Variants of a nanobody against SdhE

The target was the FAD assembly factor SdhE from Alphaproteobacteria: MKENLNNKDLIIKKLIYRSKYTGTKETDILLSNFVDAHIYDLTFEQLKTYQSILDTGDPRIWRLAIDNEISNDEKELYLLNMIKKSGNIND

The starting nanobody, numbered sequentially rather than by an antibody scheme, was: QLQLVESGGGLVQAGGSLRLSCTASGFSDIMGWFRQGPGKEREFVASISTLLGTTYYADSVKGRFTISRDNAKNTLYLQMNSLKSEDTAVYYCAATRSPRRGAATRPEGYDYWGKGTRVTVSS

Computed backbone of the complex, before any changes:
């Protein structure tokens, strides 16, 4: 099944919910900042990669976005860097 | 509620292949396969997201098993190739409409379960 505009909007809505409300408070905030800034600009392939990052769980997300662990997957690394930048905007 | 019915299990020799099917009575966000061998806890095998088609595999089956879904039929498949005696288990279809981060590979992340289909791999 190929995505279309209606399908992409549904996918984005579900990913926003998973980002803002379904994990630890700290990771919810981190991912909220990212989706608020970027999610509507992601391609279908980037949305698929983002979903896979969410599925790996908050400990891994935190290690890769906040700690110094580096992902070996270039598509994943690109999105994780964007997430990391979204986490650095407040102090 | 959402009902899940597995089929396709049976007896197969090591090195052989089987295809499992799971028919769902409605839509769900993520579907997966779990298995439980004799004396063991239920373990993750593979999962697929319905809208984006993202798949995951346990390391023990990666390269040998393929998960897929026919959205028109609400049917989940597991193609199992190069079967080993260690693959002997009851295989369960599972689904959720409320996916949480990090839960797609754990039984606790799934709300609906089939009754299972038995796969026996003889050596």
């Amino acid at each position: 099944m190929k995505e279309n505009l209606n399908n992409k909007d549904l996918i984005i809505k579900k990913l926003i919910y998973r980002s803002k409300y379904t994990g630890t408070k700290e990771t919810d905030i981190l991912l909220s900042n990212f989706v608020d800034a970027h999610i509507y600009d992601l391609t279908f392939e980037q949305l698929k990669t983002y979903q896979s990052i969410l599925d790996t769980g908050d400990p891994r997300i935190w290690r890769l976005a906040i700690d110094n662990e580096i992902s070996n997957d270039e598509k994943e690394l690109y999105l994780l860097n964007m997430i990391k930048k979204s986490g650095n905007i407040n102090d | 509620q959402l009902q899940l019915v597995e089929s396709g299990g049976g007896l197969v020799q090591a090195g052989g292949s089987l295809r499992l099917s799971c028919t769902a009575s409605g839509f769900s966000d993520i579907m997966g396969w779990f298995r439980q061998g004799p004396g063991k806890e239920r373990e993750f095998v593979a999962s697929i997201s319905t809208l984006l088609g993202t798949t995951y595999y346990a390391d023990s089956v990666k390269g040998r098993f393929t998960i897929s879904r026919d959205n028109a039929k609400n049917t989940l498949y597991l193609q199992m190739n190069s079967l080993k005696s260690e693959d002997t288990a009851v295989y369960y279809c599972a689904a959720t409409r409320s996916p949480r981060r990090g839960a797609a590979t754990r039984p606790e992340g799934y709300d609906y379960w089939g009754k299972g289909t038995r796969v026996t791999v003889s050596s």

All structures and outcomes described here came from computation, and none was measured in the laboratory.

1. The first step combined Arg101Glu, Gly102Glu and Ala103Lys in the binder. Arg101 had formed salt bridges with the target's Asp28 and Asp58, hydrogen-bonded to its Arg18, Ser19 and Thr22, and lain against its Leu31 and Leu54. Gly102 had shared a backbone hydrogen bond with target Leu54, while Ala103 had grazed target Asp55. The variant ranked far lower than the start, which remained the reference, the design to beat. It could not be placed reliably on the target. Two new carboxylates near an acidic patch probably caused repulsion, though no swap was tested separately.

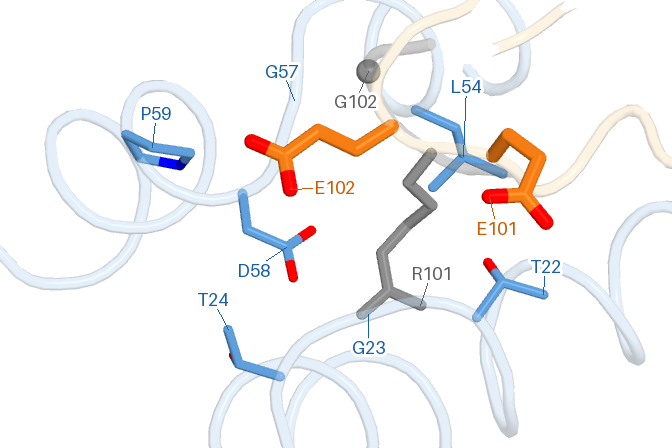
Arg101Glu and Gly102Glu are laid onto the earlier pose near target Thr22, Leu54 and Asp58, with old side chains gray, new ones orange and target residues blue. The close-ups each come from a single predicted structure, whose polar contacts are dashed; the description keeps to bonds found in a majority of the models.

2. Asp29Leu replaced a binder residue that had rested against target Lys14 and formed a salt bridge with it. Predicted binding was greatly reduced, and no dependable pose emerged. Leucine is close to aspartate in size but has no charge, so the acidic group was probably an important anchor beside this basic stretch of helix.

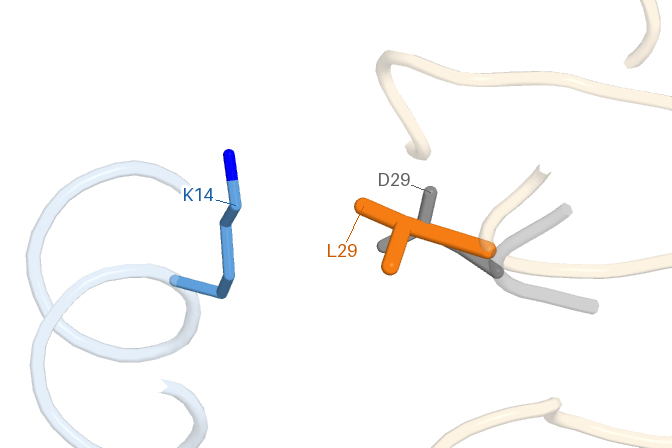
Asp29Leu is shown beside target Lys14.

3. Leu51Phe, Tyr56Leu and Gly102Leu came together. The binder's Leu51 had touched target Leu10, Ile11 and Lys14, its Tyr56 had leaned on target Asp55, and its Gly102 had bonded to the backbone of target Leu54. The combination was computed to be strongly unfavorable. The model of the complex was too uncertain to yield contacts, leaving crowding at position 102 and the loss of the ring at 56 among the possible causes.

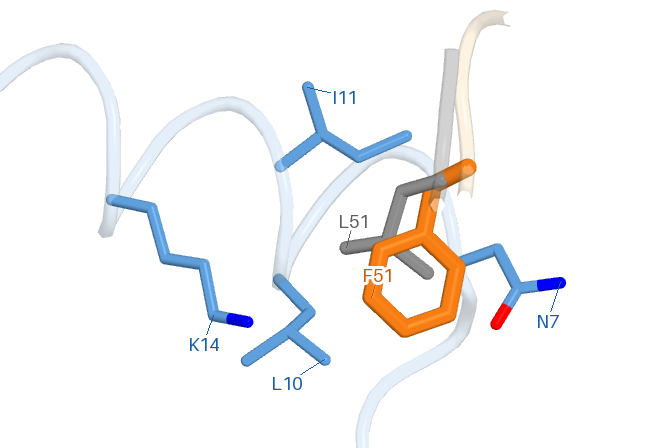
Leu51Phe appears with target Asn7, Leu10, Ile11 and Lys14.

4. Thr54Asn changed a binder residue that had hydrogen-bonded to target Gln51. This swap was expected to help, and the variant became the reference. Asn54 kept a bond to Gln51, added one to the backbone of target Lys48, and nestled against both residues. Elsewhere, the backbone of binder Pro99 gained a hydrogen bond to target Arg18. The amide, which both donates and accepts hydrogen bonds, probably reached this helix better than threonine's shorter side chain.

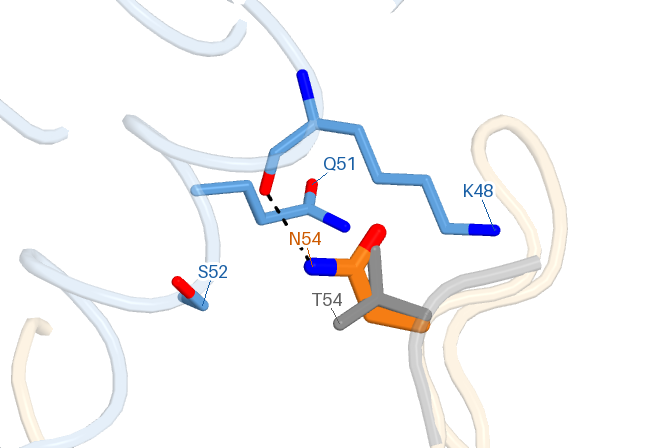
Thr54Asn is drawn against target Lys48, Gln51 and Ser52.

5. Next came Ala103His, at a binder position with no consistent contact with the target. Predicted binding was improved, so His103 joined Asn54 in the reference. The histidine found no steady partner either, and the bond between binder Pro99 and target Arg18 disappeared. The contacts did not explain the gain.

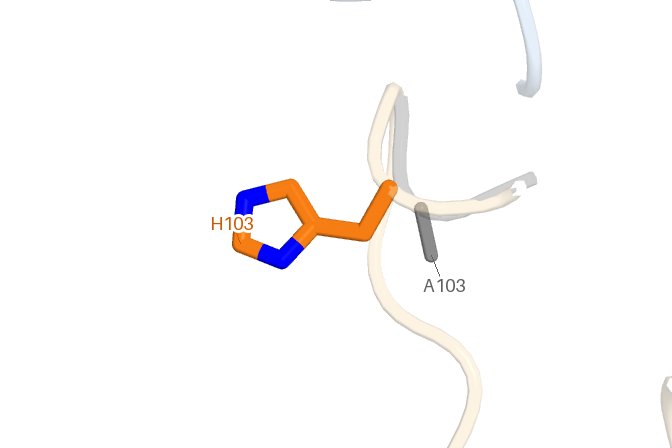
Ala103His is shown with no target residue close enough to be drawn.

6. Gly102Asn added a side chain where the binder's backbone had hydrogen-bonded to that of target Leu54. The design ranked lower than the reference. Asn102 lacked the bond and only brushed target Leu54, Asp55, Thr56 and Gly57. In this arrangement of the binder loop, asparagine may have been too large to let the two backbones meet.

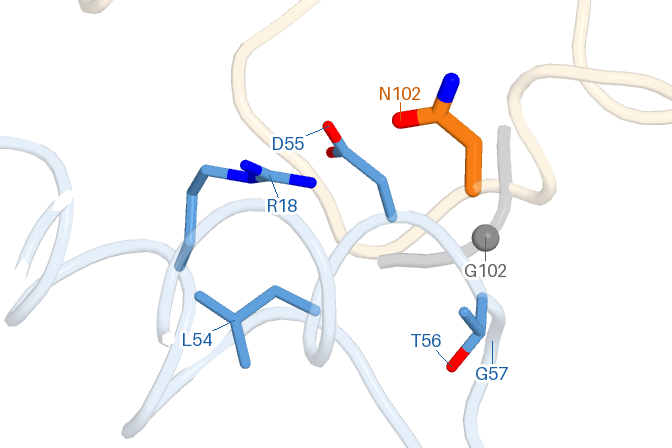
Gly102Asn appears near target Arg18 and the stretch from Leu54 to Gly57.

7. Leu52Phe altered a binder side chain that had sat among target Ile11, Phe44, Lys48 and Gln51. It was predicted to be very harmful. The ring touched target Leu47 in place of Phe44 and kept the other partners, but binder Asn54 lost its bond and packing with target Gln51, and binder Leu51 parted from target Leu10. A differently shaped residue between the target's helices apparently disturbed its neighbors.

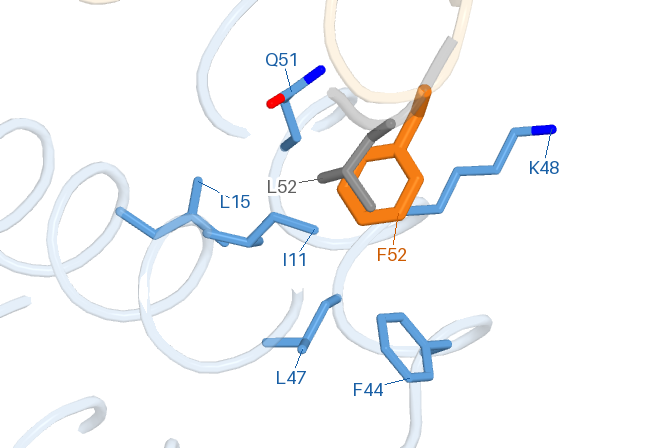
Leu52Phe is shown among target Ile11, Leu15, Phe44, Leu47, Lys48 and Gln51.

8. In Pro99Arg, the binder exchanged a proline that had lain against target Arg18. The swap was expected to hurt and was not kept. Arg99 met target Tyr17 instead. New contacts appeared, including a hydrogen bond from binder Ser49 to target Asp55, but the losses included binder Asp29's salt bridge to target Lys14 and binder Asn54's packing against target Gln51. Proline's rigidity may have held the loop in a useful shape, or the extra positive charge may have suited this basic helix poorly.

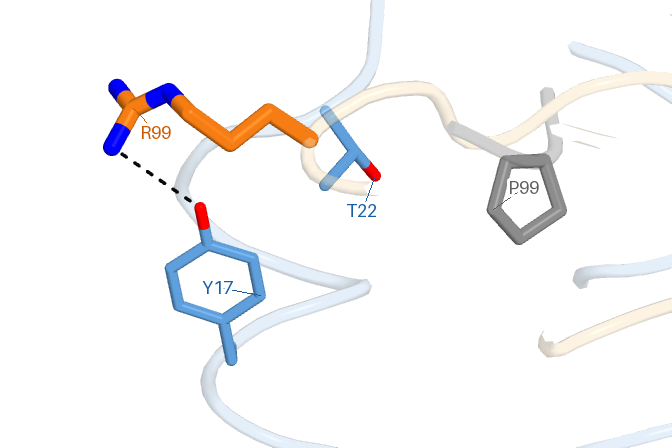
Pro99Arg is drawn with target Tyr17 and Thr22, the old binder laid onto the new pose.

9. Asn54Tyr replaced the binder amide that had touched and hydrogen-bonded to target Lys48 and Gln51. The result ranked far below the reference. Tyr54 rested on target Lys48 and Ser52 but made neither hydrogen bond, although binder Tyr56 gained one to the backbone of Ser52. Together with the earlier threonine, this suggested that the site rewarded a well-placed amide more than added surface.

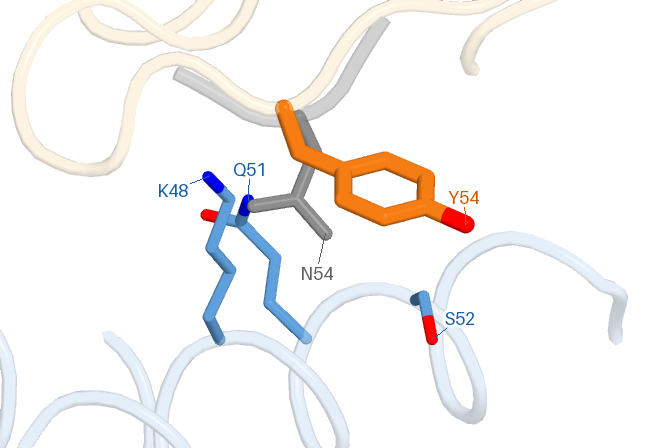
Asn54Tyr appears alongside target Lys48, Gln51 and Ser52.

10. Leu51Phe was then tried alone, where the binder's leucine had contacted target Leu10, Ile11 and Lys14. Predicted binding was essentially unchanged, and the reference kept leucine. Phenylalanine met the same residues, so this patch seemed to accept either hydrophobic shape. That pointed toward Tyr56Leu or Gly102Leu as the trouble in step 3, although the background had since changed.

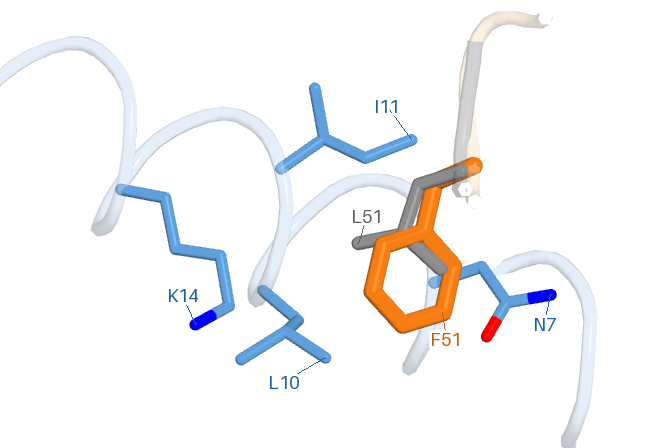
Leu51Phe is shown next to target Asn7, Leu10, Ile11 and Lys14.

11. Leu52Ile substituted an isomer for the binder leucine lodged among target Ile11, Phe44, Lys48 and Gln51. The swap was computed to be highly unfavorable. Like phenylalanine, isoleucine traded target Phe44 for Leu47, and binder Asn54 again lost its hold on target Gln51. Binder Arg101 also lost a backbone hydrogen bond to target Thr22. Since size and hydrophobicity hardly changed, the position of the side chain's branch probably mattered.

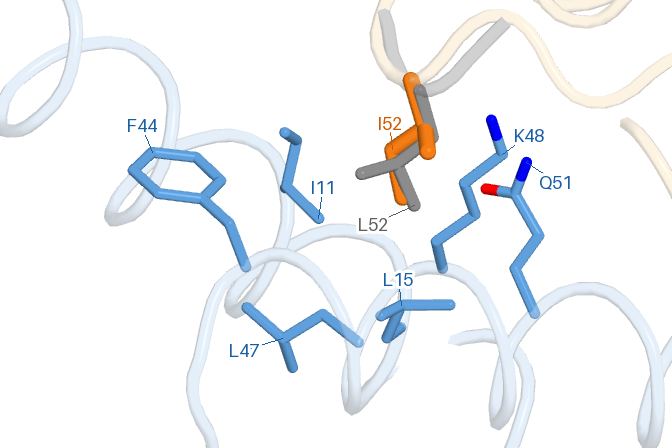
Leu52Ile is drawn amid target Ile11, Leu15, Phe44, Leu47, Lys48 and Gln51.

12. This step joined Leu52Gln, Asn54Tyr and Arg100Gln. In the binder, Leu52 had occupied the site beside target Ile11 and Phe44, Asn54 had bonded to target Lys48 and Gln51, and Arg100 had touched target Thr22. Predicted binding was sharply reduced, with no trustworthy placement of the nanobody. Asn54Tyr had been very harmful alone and might have sufficed, so the cost of either glutamine remained unknown.

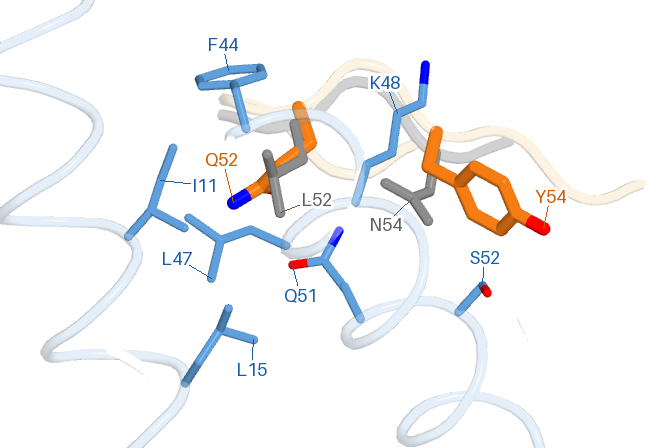
Leu52Gln and Asn54Tyr are laid onto the earlier pose near target Ile11, Phe44, Lys48, Gln51 and Ser52.

13. Asp29Trp, Leu51Lys and Pro99Ala were made at once. Binder Asp29 had paired with target Lys14, Leu51 had covered target Leu10, Ile11 and Lys14, and Pro99 had met target Arg18. Together the swaps were expected to hurt considerably. In a shifted pose, Trp29 spread over target Lys14, Tyr17 and Arg18, and Ala99 contacted target Arg18 and Thr22, but Lys51 had no lasting partner. Binder Arg101 lost its hydrogen bonds to target Arg18, Ser19 and Thr22. Removing an acid and adding a lysine beside a basic helix plausibly outweighed the contacts gained.

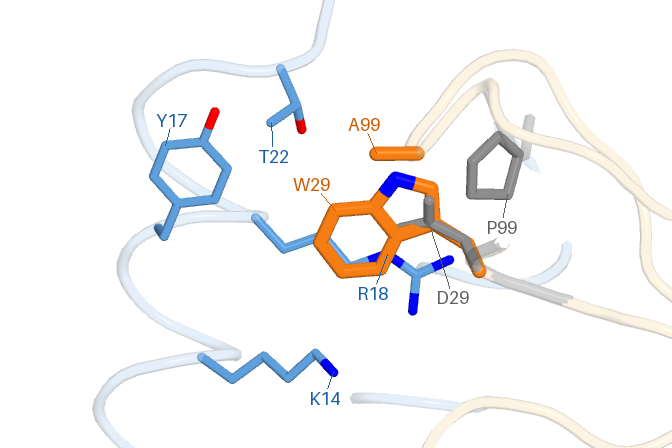
Pro99Ala and Asp29Trp appear with target Lys14, Tyr17, Arg18 and Thr22, the old binder laid onto the new pose.

14. Phe27Gly, Arg101Lys and Gly102Ala followed. Binder Phe27 had skimmed target Lys14, Arg101 had held its network around target Asp28 and Asp58, and Gly102 had bonded to the backbone of target Leu54. The variant ranked higher, and all three swaps entered the reference. Gly27 had no steady contact, Lys101 only grazed target Pro59, and Ala102 lightly touched target Asp55 through Gly57. The pose had moved, however. Binder Asp29 switched its salt bridge from target Lys14 to Arg18, and binder Ile30 settled against target Asp55. In this design it was binder Arg100 that paired with target Asp28 and Asp58, which probably made Arg101 dispensable. This step alone could not assign the gain to any one swap.

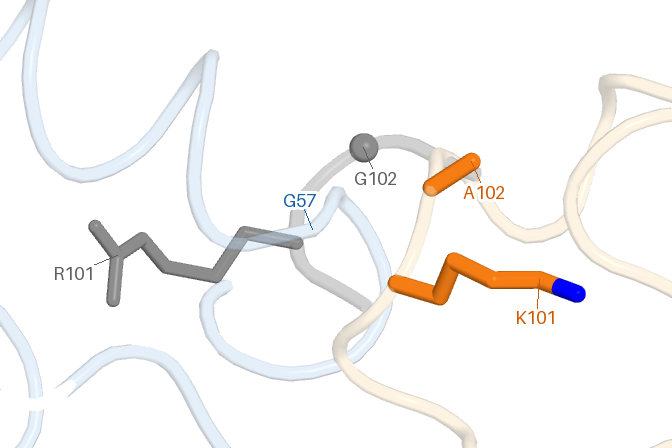
Arg101Lys and Gly102Ala are shown near target Gly57, the old binder laid onto the new pose.

15. Ala102Gly restored glycine where the binder's alanine had made only glancing contact with target Asp55, Thr56 and Gly57. The reversal was predicted to be harmful, so alanine stayed. Gly102 formed backbone hydrogen bonds with target Leu54 and Asp55, but the pose shifted, separating binder Asp29 from target Arg18 and binder Ile30 from target Asp55. This isolated a benefit of alanine in the new background. Its methyl group may have steered the loop while being easier to accommodate than the asparagine tried earlier.

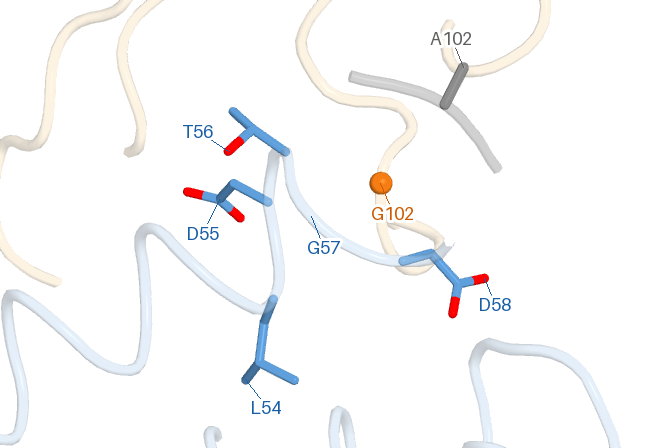
Ala102Gly is drawn beside the target stretch from Leu54 to Asp58.

16. Asp29Leu, Asn54Thr and Ala102Gly were combined. Binder Asp29 had formed the salt bridge to target Arg18, Asn54 had bonded to the backbone of target Lys48 and touched Gln51, and Ala102 had brushed target Asp55 through Gly57. This design ranked much lower, and its pose could not be established. Each incoming residue had already fared worse in a single-swap comparison, so all three may have contributed.

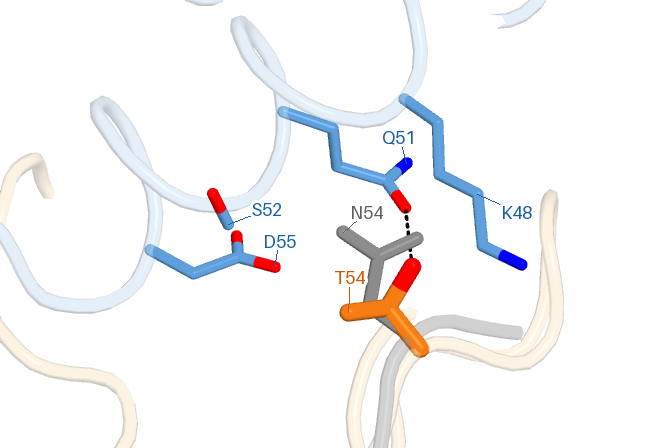
Asn54Thr appears with target Lys48, Gln51, Ser52 and Asp55.

17. Ile30Tyr changed the binder residue that had rested against target Asp55. It was computed to be strongly unfavorable and was dropped. Tyr30 hydrogen-bonded to target Arg18, Gln51 and Asp55, yet binder Asp29 no longer packed against Arg18, nor binder Asn54 against Gln51. The larger side chain probably competed for partners that were already well engaged, so its new bonds brought no net benefit.

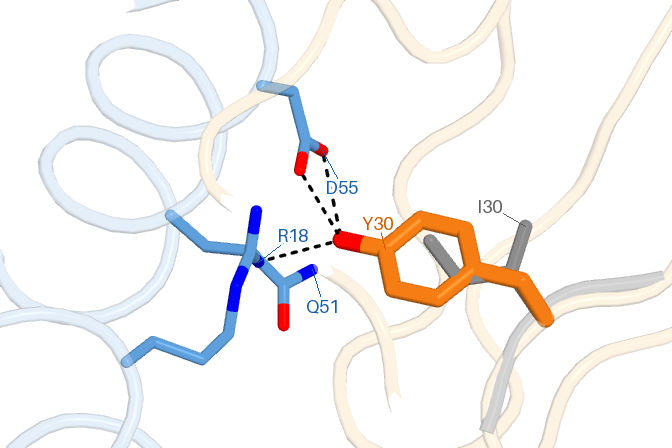
Ile30Tyr is shown with target Arg18, Gln51 and Asp55, the old binder laid onto the new pose.

The best design overall came from step 14 and carried Phe27Gly, Thr54Asn, Arg101Lys, Gly102Ala and Ala103His. It ranked far higher than the start and had a confidently predicted interface. Its sequence was: QLQLVESGGGLVQAGGSLRLSCTASGGSDIMGWFRQGPGKEREFVASISTLLGNTYYADSVKGRFTISRDNAKNTLYLQMNSLKSEDTAVYYCAATRSPRKAHATRPEGYDYWGKGTRVTVSS

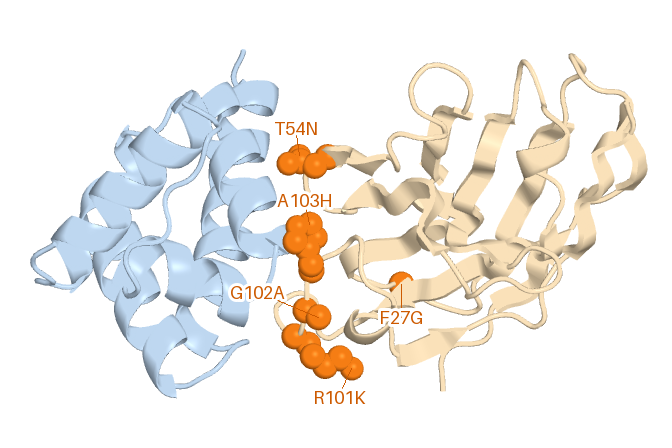
The whole final complex is shown with the target pale blue, the binder pale orange and the side chains that differ from the start as orange spheres.

Against this target, the predictions favored a binder with complementary charges at two sites: an aspartate at position 29 facing target Lys14 or Arg18, and a loop arginine, at 100 in the best design, reaching target Asp28 and Asp58. They also favored hydrophobic packing around target Ile11, where binder position 51 accepted leucine or phenylalanine but position 52 preferred leucine to everything else tried. Asparagine at binder position 54 suited target Lys48 and Gln51, while the binder's Ile30, Ser49, Tyr56 and Ala104 surrounded target Asp55.

In the binder loop, the predictions preferred a small residue at 102, alanine in the final pose, and histidine at 103, which eventually touched target Thr56. They disfavored removing the acid at 29, putting tyrosine at 30 or 54, reshaping the side chain at 52 and placing arginine at 99. Glutamates at 101 and 102 and lysine at 51 also looked best avoided, though these were seen only in combination with other swaps.